Biochemist: What is the target, and where does the antibody sit?

Structural biologist: It is EthD, an ethyl tert-butyl ether degradation protein from Gammaproteobacteria. The site spans a largely polar helical face and neighbouring loops and strands with exposed hydrophobic side chains. Every structure and binding outcome here is computed, not measured.

Biochemist: The target sequence is: MVYARTAFFQGTLTAPERQEFQDYMRAEVVPILQTFPGMQTLQLNFPEVIDPAGPQDLLLMMQHTYADQAAMDAALASERRTLSMHATNKILDKLAILVYHVNFQREALEPSLAK

The starting antibody Fv is: VH: QVQLVQSGAEVKKPGSSVKVSCKASGGSFSDYAIIWVRQAPGQGLEWMGRIYPGFDSTNYAQKFQGRVTITADKSTTTAYMELSSLRSEDTAVYYCARSGNGLKKFSFSDWGQGTLVTVSS VL: DIQMTQSPSTLSASVGDRVTITCRASQSSIITFAWYQQKPGKAPKLLIYKASNLESGVPSRFSGSGSGTEFTLTISSLQPDDFATYYCQQRYKNQTTFGQGTKLEIK

In silico complex, binder last:
């Protein structure tokens, strides 16, 4: 069962501040995340349109996956995780951004209407 | 678990400066913000500024810009607030407080005991 | 700079009453919005963070809500320990602001 750790970033930013956040995450944080032991995938999802009932302050949903829970726990216990937290906290403090995490058990299912 | 212990009360003359210390124990000093807040007698809370010791990042309230300096010494886990050009209206209790983590990153659950600074001629 | 206005400035109420304190801001940040209780001679105590989340150890009679530029703190059934001064707080950009306070007095 694939496990996913997902970070949800929330904040009220101007368009230039949102661009600054995105550029910083790509340049300063992603390279550290890519060194996490056992990580299979890393995805950055930047909201384009949020339904009126959805969280209008969502800035980014960032997800990284692992083969099982033990692999995920080992990555989260590593010094790589500490380095990424430090780098991330710099922009979160500057722009007043919150982050919270949800760990998921992930099911990947195929479409049923394939030819 | 976290304790913030501030320096003792001070009596100052107008025109002088005061430096209040805030010693943090328990928890990581570099991972959280420290703010300074003052409260004049019978008045509300007034934010003065913030330091993030892990990055030596400071921000000051516009009212105090140019008069306040906030610093931190990671080796002693102590934050400092210095207010210059003191006037009688600077008479107040000065508090330090530490941010939380996660969803509490911008709120303050741990407060120092307060330091009374009296400015009189 | 952000101005935060609390209302009322003083509120008289009896034990058992439901009370509501309101904070309005010219700009708002729900994720940074918090409420504090302060008793004379004591440091403020965090009650509510992120507008509606109850701090650990705070009685469930306290609740917070907010939308747009208006935030409320509600005490559903006032207890003797609740007579104090209450402050709202938020951070917008790099500035942190407290409301001017609401003194809750026994009637």
């Amino acid at each position: 069962m694939v496990y996913a750790r997902t970070a949800f970033f929330q904040g009220t930013l101007t368009a230039p501040e949102r661009q600054e956040f995105q550029d910083y995450m790509r340049a300063e944080v992603v390279p550290i995340l890519q060194t996490f032991p056992g990580m299979q995938t890393l995805q950055l999802n930047f909201p384009e349109v949020i339904d009126p009932a959805g969280p209008q302050d969502l800035l980014l949903m960032m997800q990284h996956t692992y083969a099982d829970q033990a692999a995920m726990d080992a990555a989260l216990a590593s010094e790589r995780r500490t380095l990424s937290m430090h780098a991330t906290n710099k922009i979160l403090d500057k722009l007043a951004i919150l982050v919270y995490h949800v760990n998921f058990q992930r099911e990947a299912l195929e479409p049923s209407l394939a030819k | 678990q976290v304790q913030l212990v501030q320096s003792g009360a001070e009596v100052k003359k107008p025109g002088s400066s005061v430096k209040v210390s805030c010693k943090a124990s328990g928890g990581s000093f570099s991972d959280y913000a420290i703010i300074w807040v003052r409260q004049a007698p019978g008045q509300g809370l007034e934010w003065m500024g913030r330091i993030y010791p892990g990055f030596d990042s400071t921000n000051y309230a516009q009212k105090f810009q140019g008069r306040v300096t906030i610093t931190a010494d990671k080796s002693t886990t102590t934050a400092y607030m210095e207010l210059s050009s003191l006037r009688s209206e600077d008479t107040a209790v000065y508090y330090c407080a530490r941010s939380g983590n996660g969803l509490k990153k911008f709120s303050f659950s741990d407060w120092g005991q307060g330091t009374l600074v009296t400015v009189s001629s | 700079d952000i101005q935060m206005t609390q209302s009322p400035s003083t509120l008289s109420a009896s034990v058992g009453d439901r009370v509501t304190i309101t904070c309005r801001a010219s700009q708002s940040s729900i994720i940074t919005f918090a409420w504090y209780q302060q008793k004379p001679g004591k440091a403020p105590k965090l009650l509510i963070y992120k507008a509606s989340n109850l701090e650990s150890g705070v009685p469930s009679r306290f609740s917070g809500s907010g939308s747009g530029t208006e935030f409320t703190l509600t005490i559903s059934s006032l207890q003797p320990d609740d007579f104090a001064t209450y402050y709202c707080q938020q951070r917008y950009k790099n500035q942190t602001t407290f409301g001017q306070g609401t003194k809750l007095e026994i009637k």

Numbering is sequential along each chain. H: and L: mark the heavy and light chains, and unprefixed residues belong to the target.

H:Leu103 rests against Tyr100, and L:Ile31 against Leu98. Does H:p.Leu103Gly + L:p.Ile31Leu reduce binding?

Structural biologist: No, predicted binding holds. The starting design remains the reference, meaning the best so far, on which each candidate is built. Glycine gives up Tyr100 and L:Lys50 loses its hydrogen bond to Gln10, but the new leucine meets Gln10, Gly11, Asp57 and Leu98. Gains and losses may cancel.

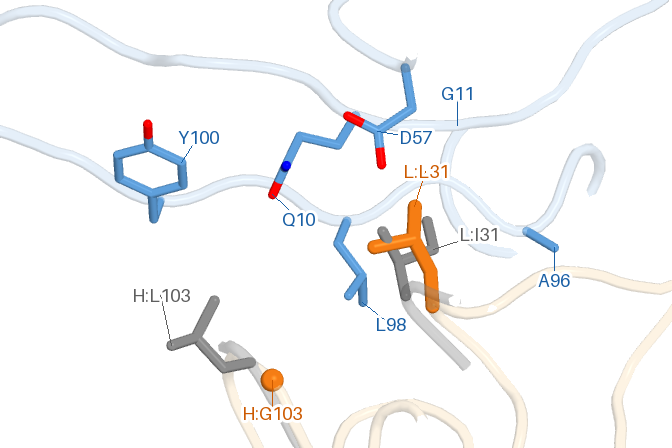
L:p.Ile31Leu + H:p.Leu103Gly near Gln10, Asp57, Leu98 and Tyr100, with old side chains gray, new ones orange and target residues blue. Only one of the repeated predictions is pictured each time, with dashes for its possible hydrogen bonds; the text follows the consensus of the predictions, so the two can differ.

Biochemist: H:Gly54 grazes His86, while L:Ile30 and L:Asn94 make no lasting contact. Would dropping H:p.Gly54Phe + L:p.Ile30Thr + L:p.Asn94Thr mean missing a better binder?

Structural biologist: Yes, it is predicted to bind better and becomes the reference. H:Phe54 lies against His86, L:Thr94 brushes Lys94, and L:Thr30 has no steady partner. An aromatic ring covering histidine is a plausible gain, though this candidate cannot separate the mutations.

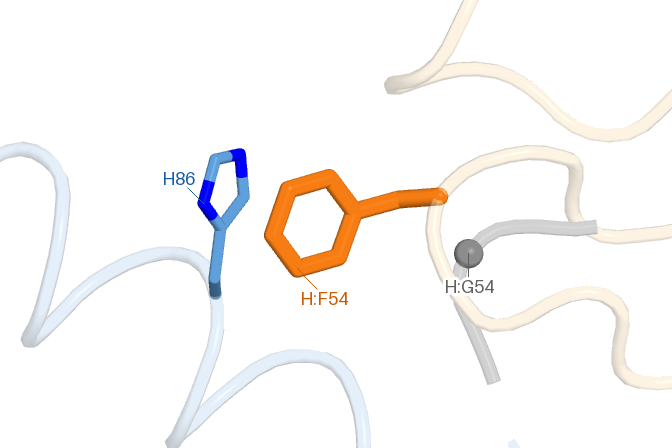
H:p.Gly54Phe beside His86.

Biochemist: H:Asp31 hydrogen-bonds to His86. Is H:p.Asp31Arg a help, a hindrance, or neither?

Structural biologist: A predicted hindrance, so aspartate stays. Arginine finds no stable contact, probably because a long, positive side chain cannot replace a short hydrogen-bond acceptor beside histidine.

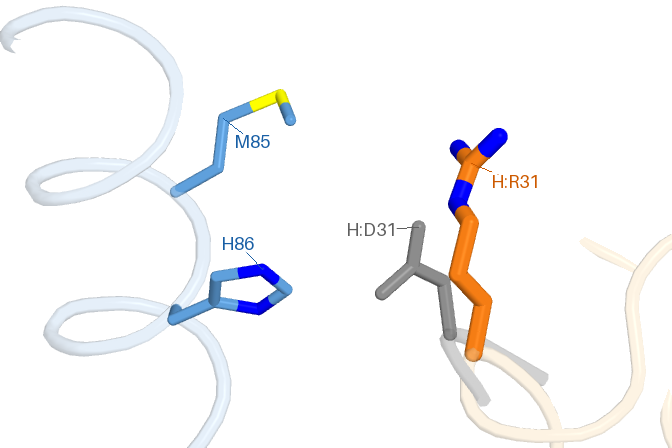
H:p.Asp31Arg with Met85 and His86.

Biochemist: L:Thr32 has no consistent contact with the target. Is L:p.Thr32Asn tighter or looser than the reference?

Structural biologist: Tighter in the prediction, and it becomes the reference. Asparagine hydrogen-bonds to the Ala96 backbone and sits against Leu98, so its amide apparently reaches where threonine cannot. Elsewhere, H:Arg50 gains a salt bridge with Asp93, H:Asp31 settles against His86, and L:Ser29 forms a backbone hydrogen bond to Thr12.

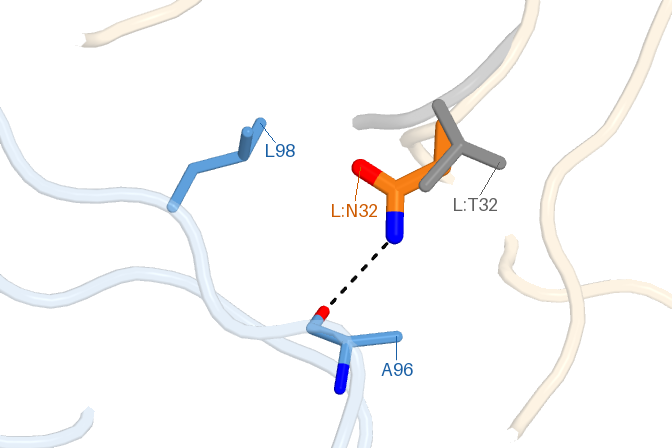
L:p.Thr32Asn with Ala96 and Leu98.

Biochemist: H:Leu103 touches Tyr100, L:Thr30 now hydrogen-bonds to Thr12, and L:Ile31 contacts Gln10, Asp57 and Leu98. Does H:p.Leu103Ile + L:p.Thr30Val + L:p.Ile31Val enhance binding?

Structural biologist: No, it reduces predicted binding, and the reference stands. H:Ile103 keeps Tyr100, but L:Val30 lacks the hydroxyl that bonds to Thr12, the shorter L:Val31 loses Gln10, and the L:Ser29 bond goes. These light-chain losses are the likelier cause.

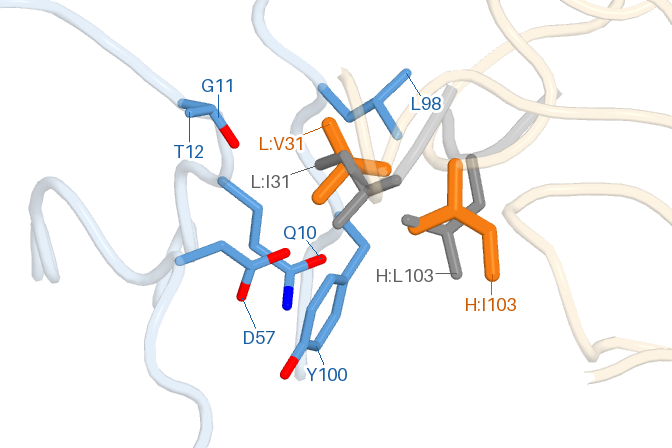
L:p.Ile31Val + H:p.Leu103Ile with Gln10, Thr12, Asp57, Leu98 and Tyr100.

Biochemist: H:Phe55 leans on His86 and Lys90. Does H:p.Phe55Tyr reduce binding?

Structural biologist: No, modelled binding holds, and the reference is unchanged. Tyrosine keeps that packing and adds hydrogen bonds to the His86 and Ala87 backbone, while L:Thr30 loses its bond to Thr12. That loss, or the cost of stripping water from the hydroxyl, may offset the gain.

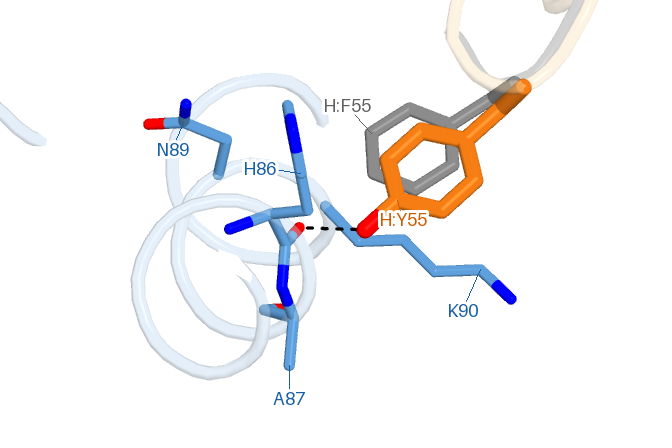
H:p.Phe55Tyr among His86, Ala87, Asn89 and Lys90.

Biochemist: H:Phe54 covers His86, and L:Asn32 engages the Ala96 backbone and Leu98. I'm tempted to drop H:p.Phe54Gln + L:p.Asn32Leu. Would I miss a better binder?

Structural biologist: No, drop it; predicted binding declines. Glutamine touches and hydrogen-bonds to His86, but H:Asp31 and H:Phe55 stop packing there. Leucine contacts Ala96 and Leu98 without the backbone bond. Either mutation could be responsible.

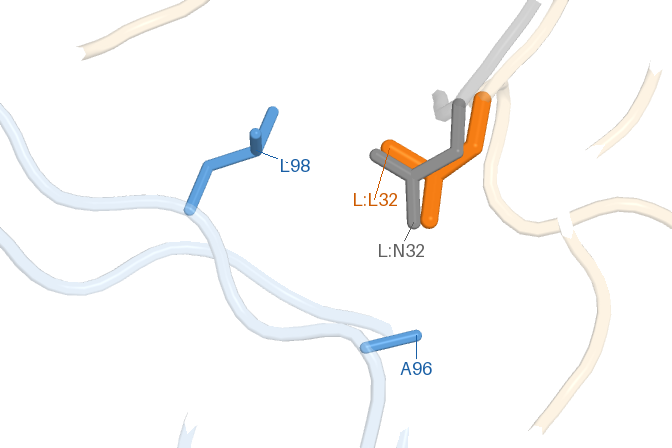
L:p.Asn32Leu with Ala96 and Leu98.

Biochemist: H:Gly102 skims Leu98 and Val99, L:Ser29 has its backbone bond to Thr12, and L:Arg91 holds Asp93 by a salt bridge and a bond to its backbone. What is your verdict on H:p.Gly102Pro + L:p.Ser29Gly + L:p.Arg91Tyr?

Structural biologist: A large predicted hindrance, so it is set aside. The antibody cannot be placed reliably, leaving no contacts to interpret. Losing the charge pair could matter, as could proline stiffening one loop or glycine loosening another.

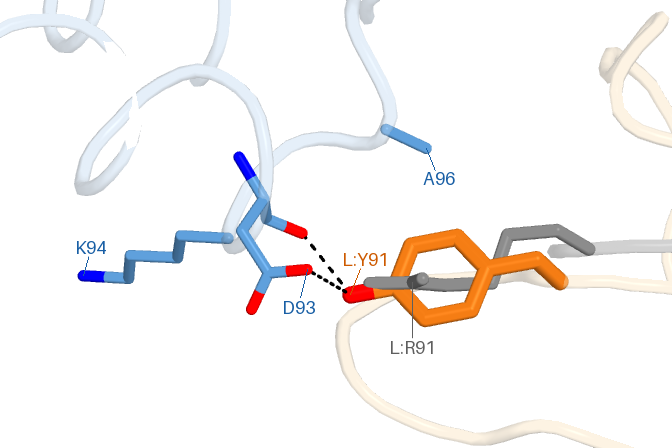
L:p.Arg91Tyr with Asp93, Lys94 and Ala96.

Biochemist: H:Lys105 lies against Leu92, L:Ser29 bonds to Thr12, and L:Lys93 forms a salt bridge with Glu17. Is H:p.Lys105Leu + L:p.Ser29Val + L:p.Lys93Asn tighter or looser?

Structural biologist: Far looser by prediction, and the reference stays. No trustworthy binding arrangement emerges. Removing positive charges near Glu17 and Asp93 may hurt, but this candidate, like the previous one, also replaces L:Ser29.

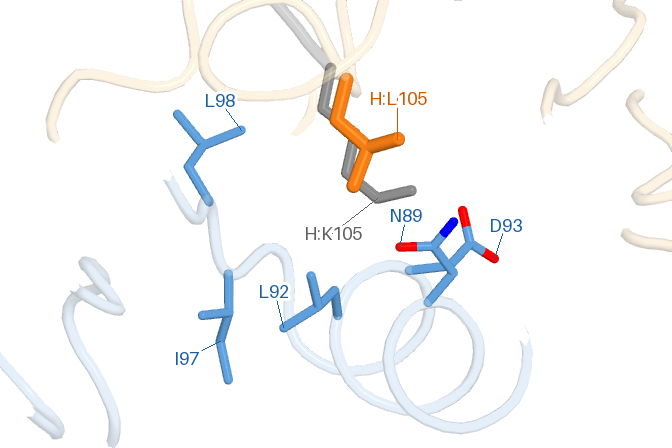
H:p.Lys105Leu with Asn89, Leu92, Asp93 and Leu98.

Biochemist: H:Phe106 spans Ala96, Ile97 and Leu98. Does H:p.Phe106Val enhance binding?

Structural biologist: No, computed binding falls, so phenylalanine stays. Valine reaches only Leu98, and the light chain's bonds to Thr12 disappear. Although L:Arg91 picks up Ala96, this hydrophobic patch seems to need the broad ring.

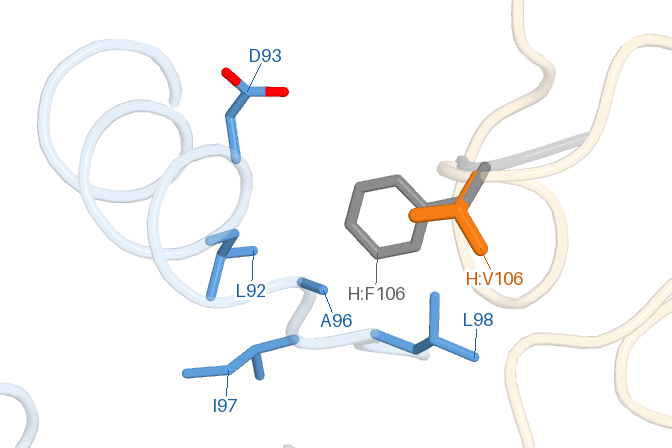
H:p.Phe106Val with Ala96, Ile97 and Leu98.

Biochemist: H:Phe54 meets His86, and L:Ile31 sits among Gln10, Asp57 and Leu98. Does H:p.Phe54Thr + L:p.Ile31Ala reduce binding?

Structural biologist: Yes, it is predicted to, and neither mutation is kept. Threonine still contacts His86, but H:Asp31 and H:Phe55 no longer pack there, and alanine merely brushes Asp57. The smaller side chains probably leave surface uncovered.

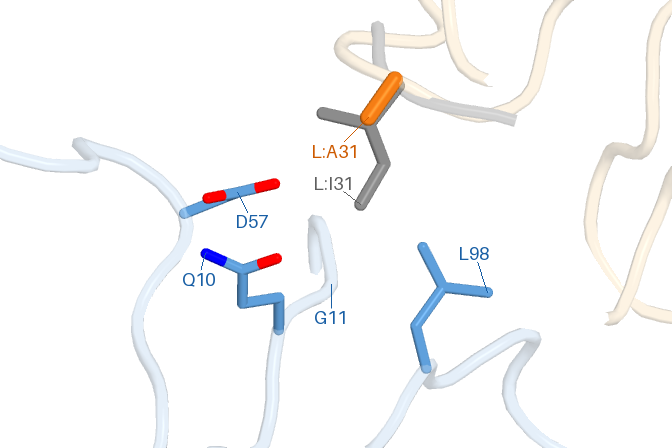
L:p.Ile31Ala with Gln10, Gly11, Asp57 and Leu98.

Biochemist: Starting from those same contacts, would skipping H:p.Phe54Ile + L:p.Ile31Leu mean missing a better binder?

Structural biologist: No, skip it; expected binding declines. Isoleucine retains His86, but leucine only grazes Asp57 and the bonds to Thr12 vanish. The same leucine packs well in the first candidate, so its fit may depend on its neighbours, or losing the H:Phe54 ring may be the cost.

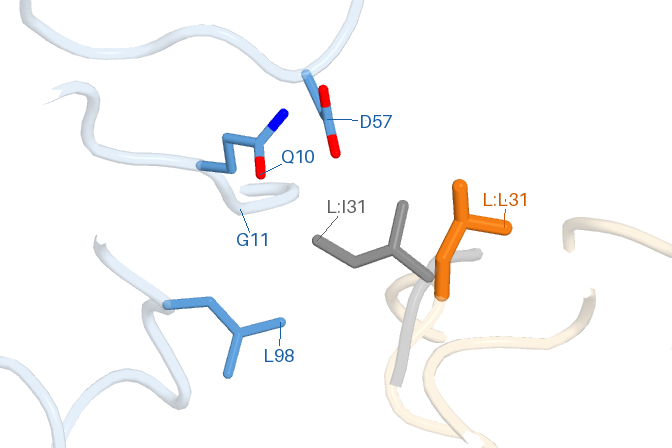
L:p.Ile31Leu with Gln10, Gly11, Asp57 and Leu98.

Biochemist: L:Asn32 bonds to the Ala96 backbone and touches Leu98. Is L:p.Asn32His a help, a hindrance, or neither?

Structural biologist: A hindrance in the model, so asparagine stays. Histidine keeps the backbone bond but rests on Ala96 instead of Leu98, while L:Ser29 and L:Thr30 lose their bonds to Thr12. The bulkier ring may displace the loop.

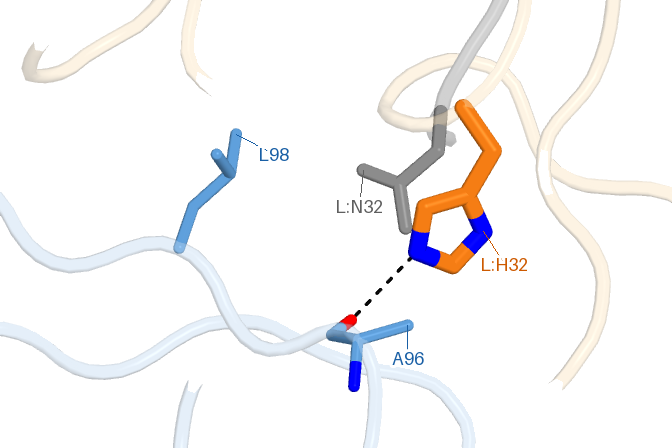
L:p.Asn32His with Ala96 and Leu98.

Biochemist: H:Tyr52 touches and hydrogen-bonds to Asn89, and H:Phe55 contacts His86 and Lys90. Is H:p.Tyr52Asn + H:p.Phe55Leu tighter or looser?

Structural biologist: Tighter by prediction, making it the reference. H:Asn52 only skims Asp93, but H:Leu55 fits against His86, Asn89, Lys90 and Asp93. H:Phe54 extends onto Met85 and Asn89, and H:Lys105 hydrogen-bonds to Asn89. Together, the smaller residues may let the loop settle along the helix, outweighing the loss of the H:Arg50 salt bridge and of H:Asp31's hold on His86.

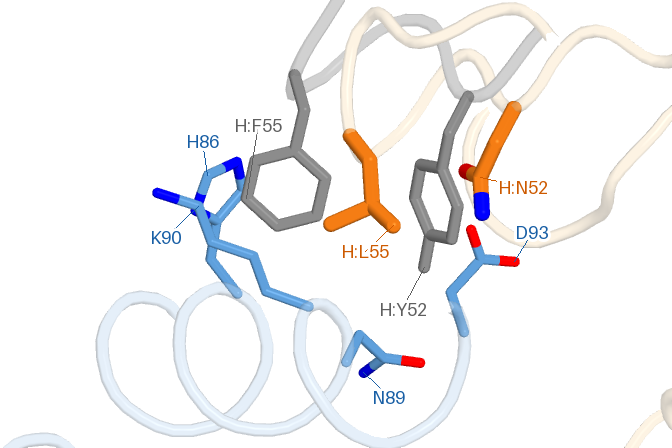
H:p.Tyr52Asn + H:p.Phe55Leu with His86, Asn89, Lys90 and Asp93.

Biochemist: Which design is best overall?

Structural biologist: That one, which is predicted to bind far better than the start. It carries H:p.Tyr52Asn + H:p.Gly54Phe + H:p.Phe55Leu + L:p.Ile30Thr + L:p.Thr32Asn + L:p.Asn94Thr.

Its sequence is: VH: QVQLVQSGAEVKKPGSSVKVSCKASGGSFSDYAIIWVRQAPGQGLEWMGRINPFLDSTNYAQKFQGRVTITADKSTTTAYMELSSLRSEDTAVYYCARSGNGLKKFSFSDWGQGTLVTVSS VL: DIQMTQSPSTLSASVGDRVTITCRASQSSTINFAWYQQKPGKAPKLLIYKASNLESGVPSRFSGSGSGTEFTLTISSLQPDDFATYYCQQRYKTQTTFGQGTKLEIK

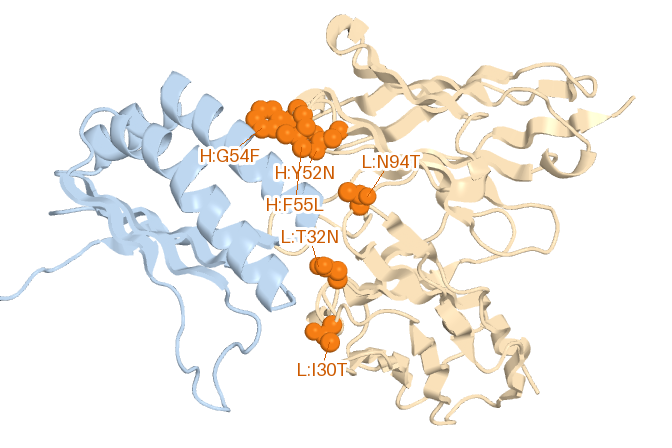
The final complex, with the target pale blue, the binder pale orange and side chains that differ from the start as orange spheres.

Biochemist: So what does this target want from a binder?

Structural biologist: The predictions favor hydrophobic side chains fitted to each surface: aromatic H:Phe54 and aliphatic H:Leu55 along the helix around His86, the H:Phe106 ring across Ala96 to Leu98, and L:Ile31 between Gln10 and Leu98. Around these they favor compact polar groups, with L:Asn32 at the Ala96 backbone and L:Thr30 at Thr12, plus positive L:Arg91 and L:Lys93 facing Asp93 and Glu17, and H:Lys105 beside Asn89. Single mutations support L:Asn32 and H:Phe106 directly; the rest is inferred from contacts and combined changes.

They disfavor shrinking H:Phe106, putting histidine in place of L:Asn32, and replacing H:Asp31 with arginine. The largest predicted losses come from combinations that remove interface positive charges while altering L:Ser29. Extra hydrogen bonds alone, as with H:Tyr55, need not improve predicted binding.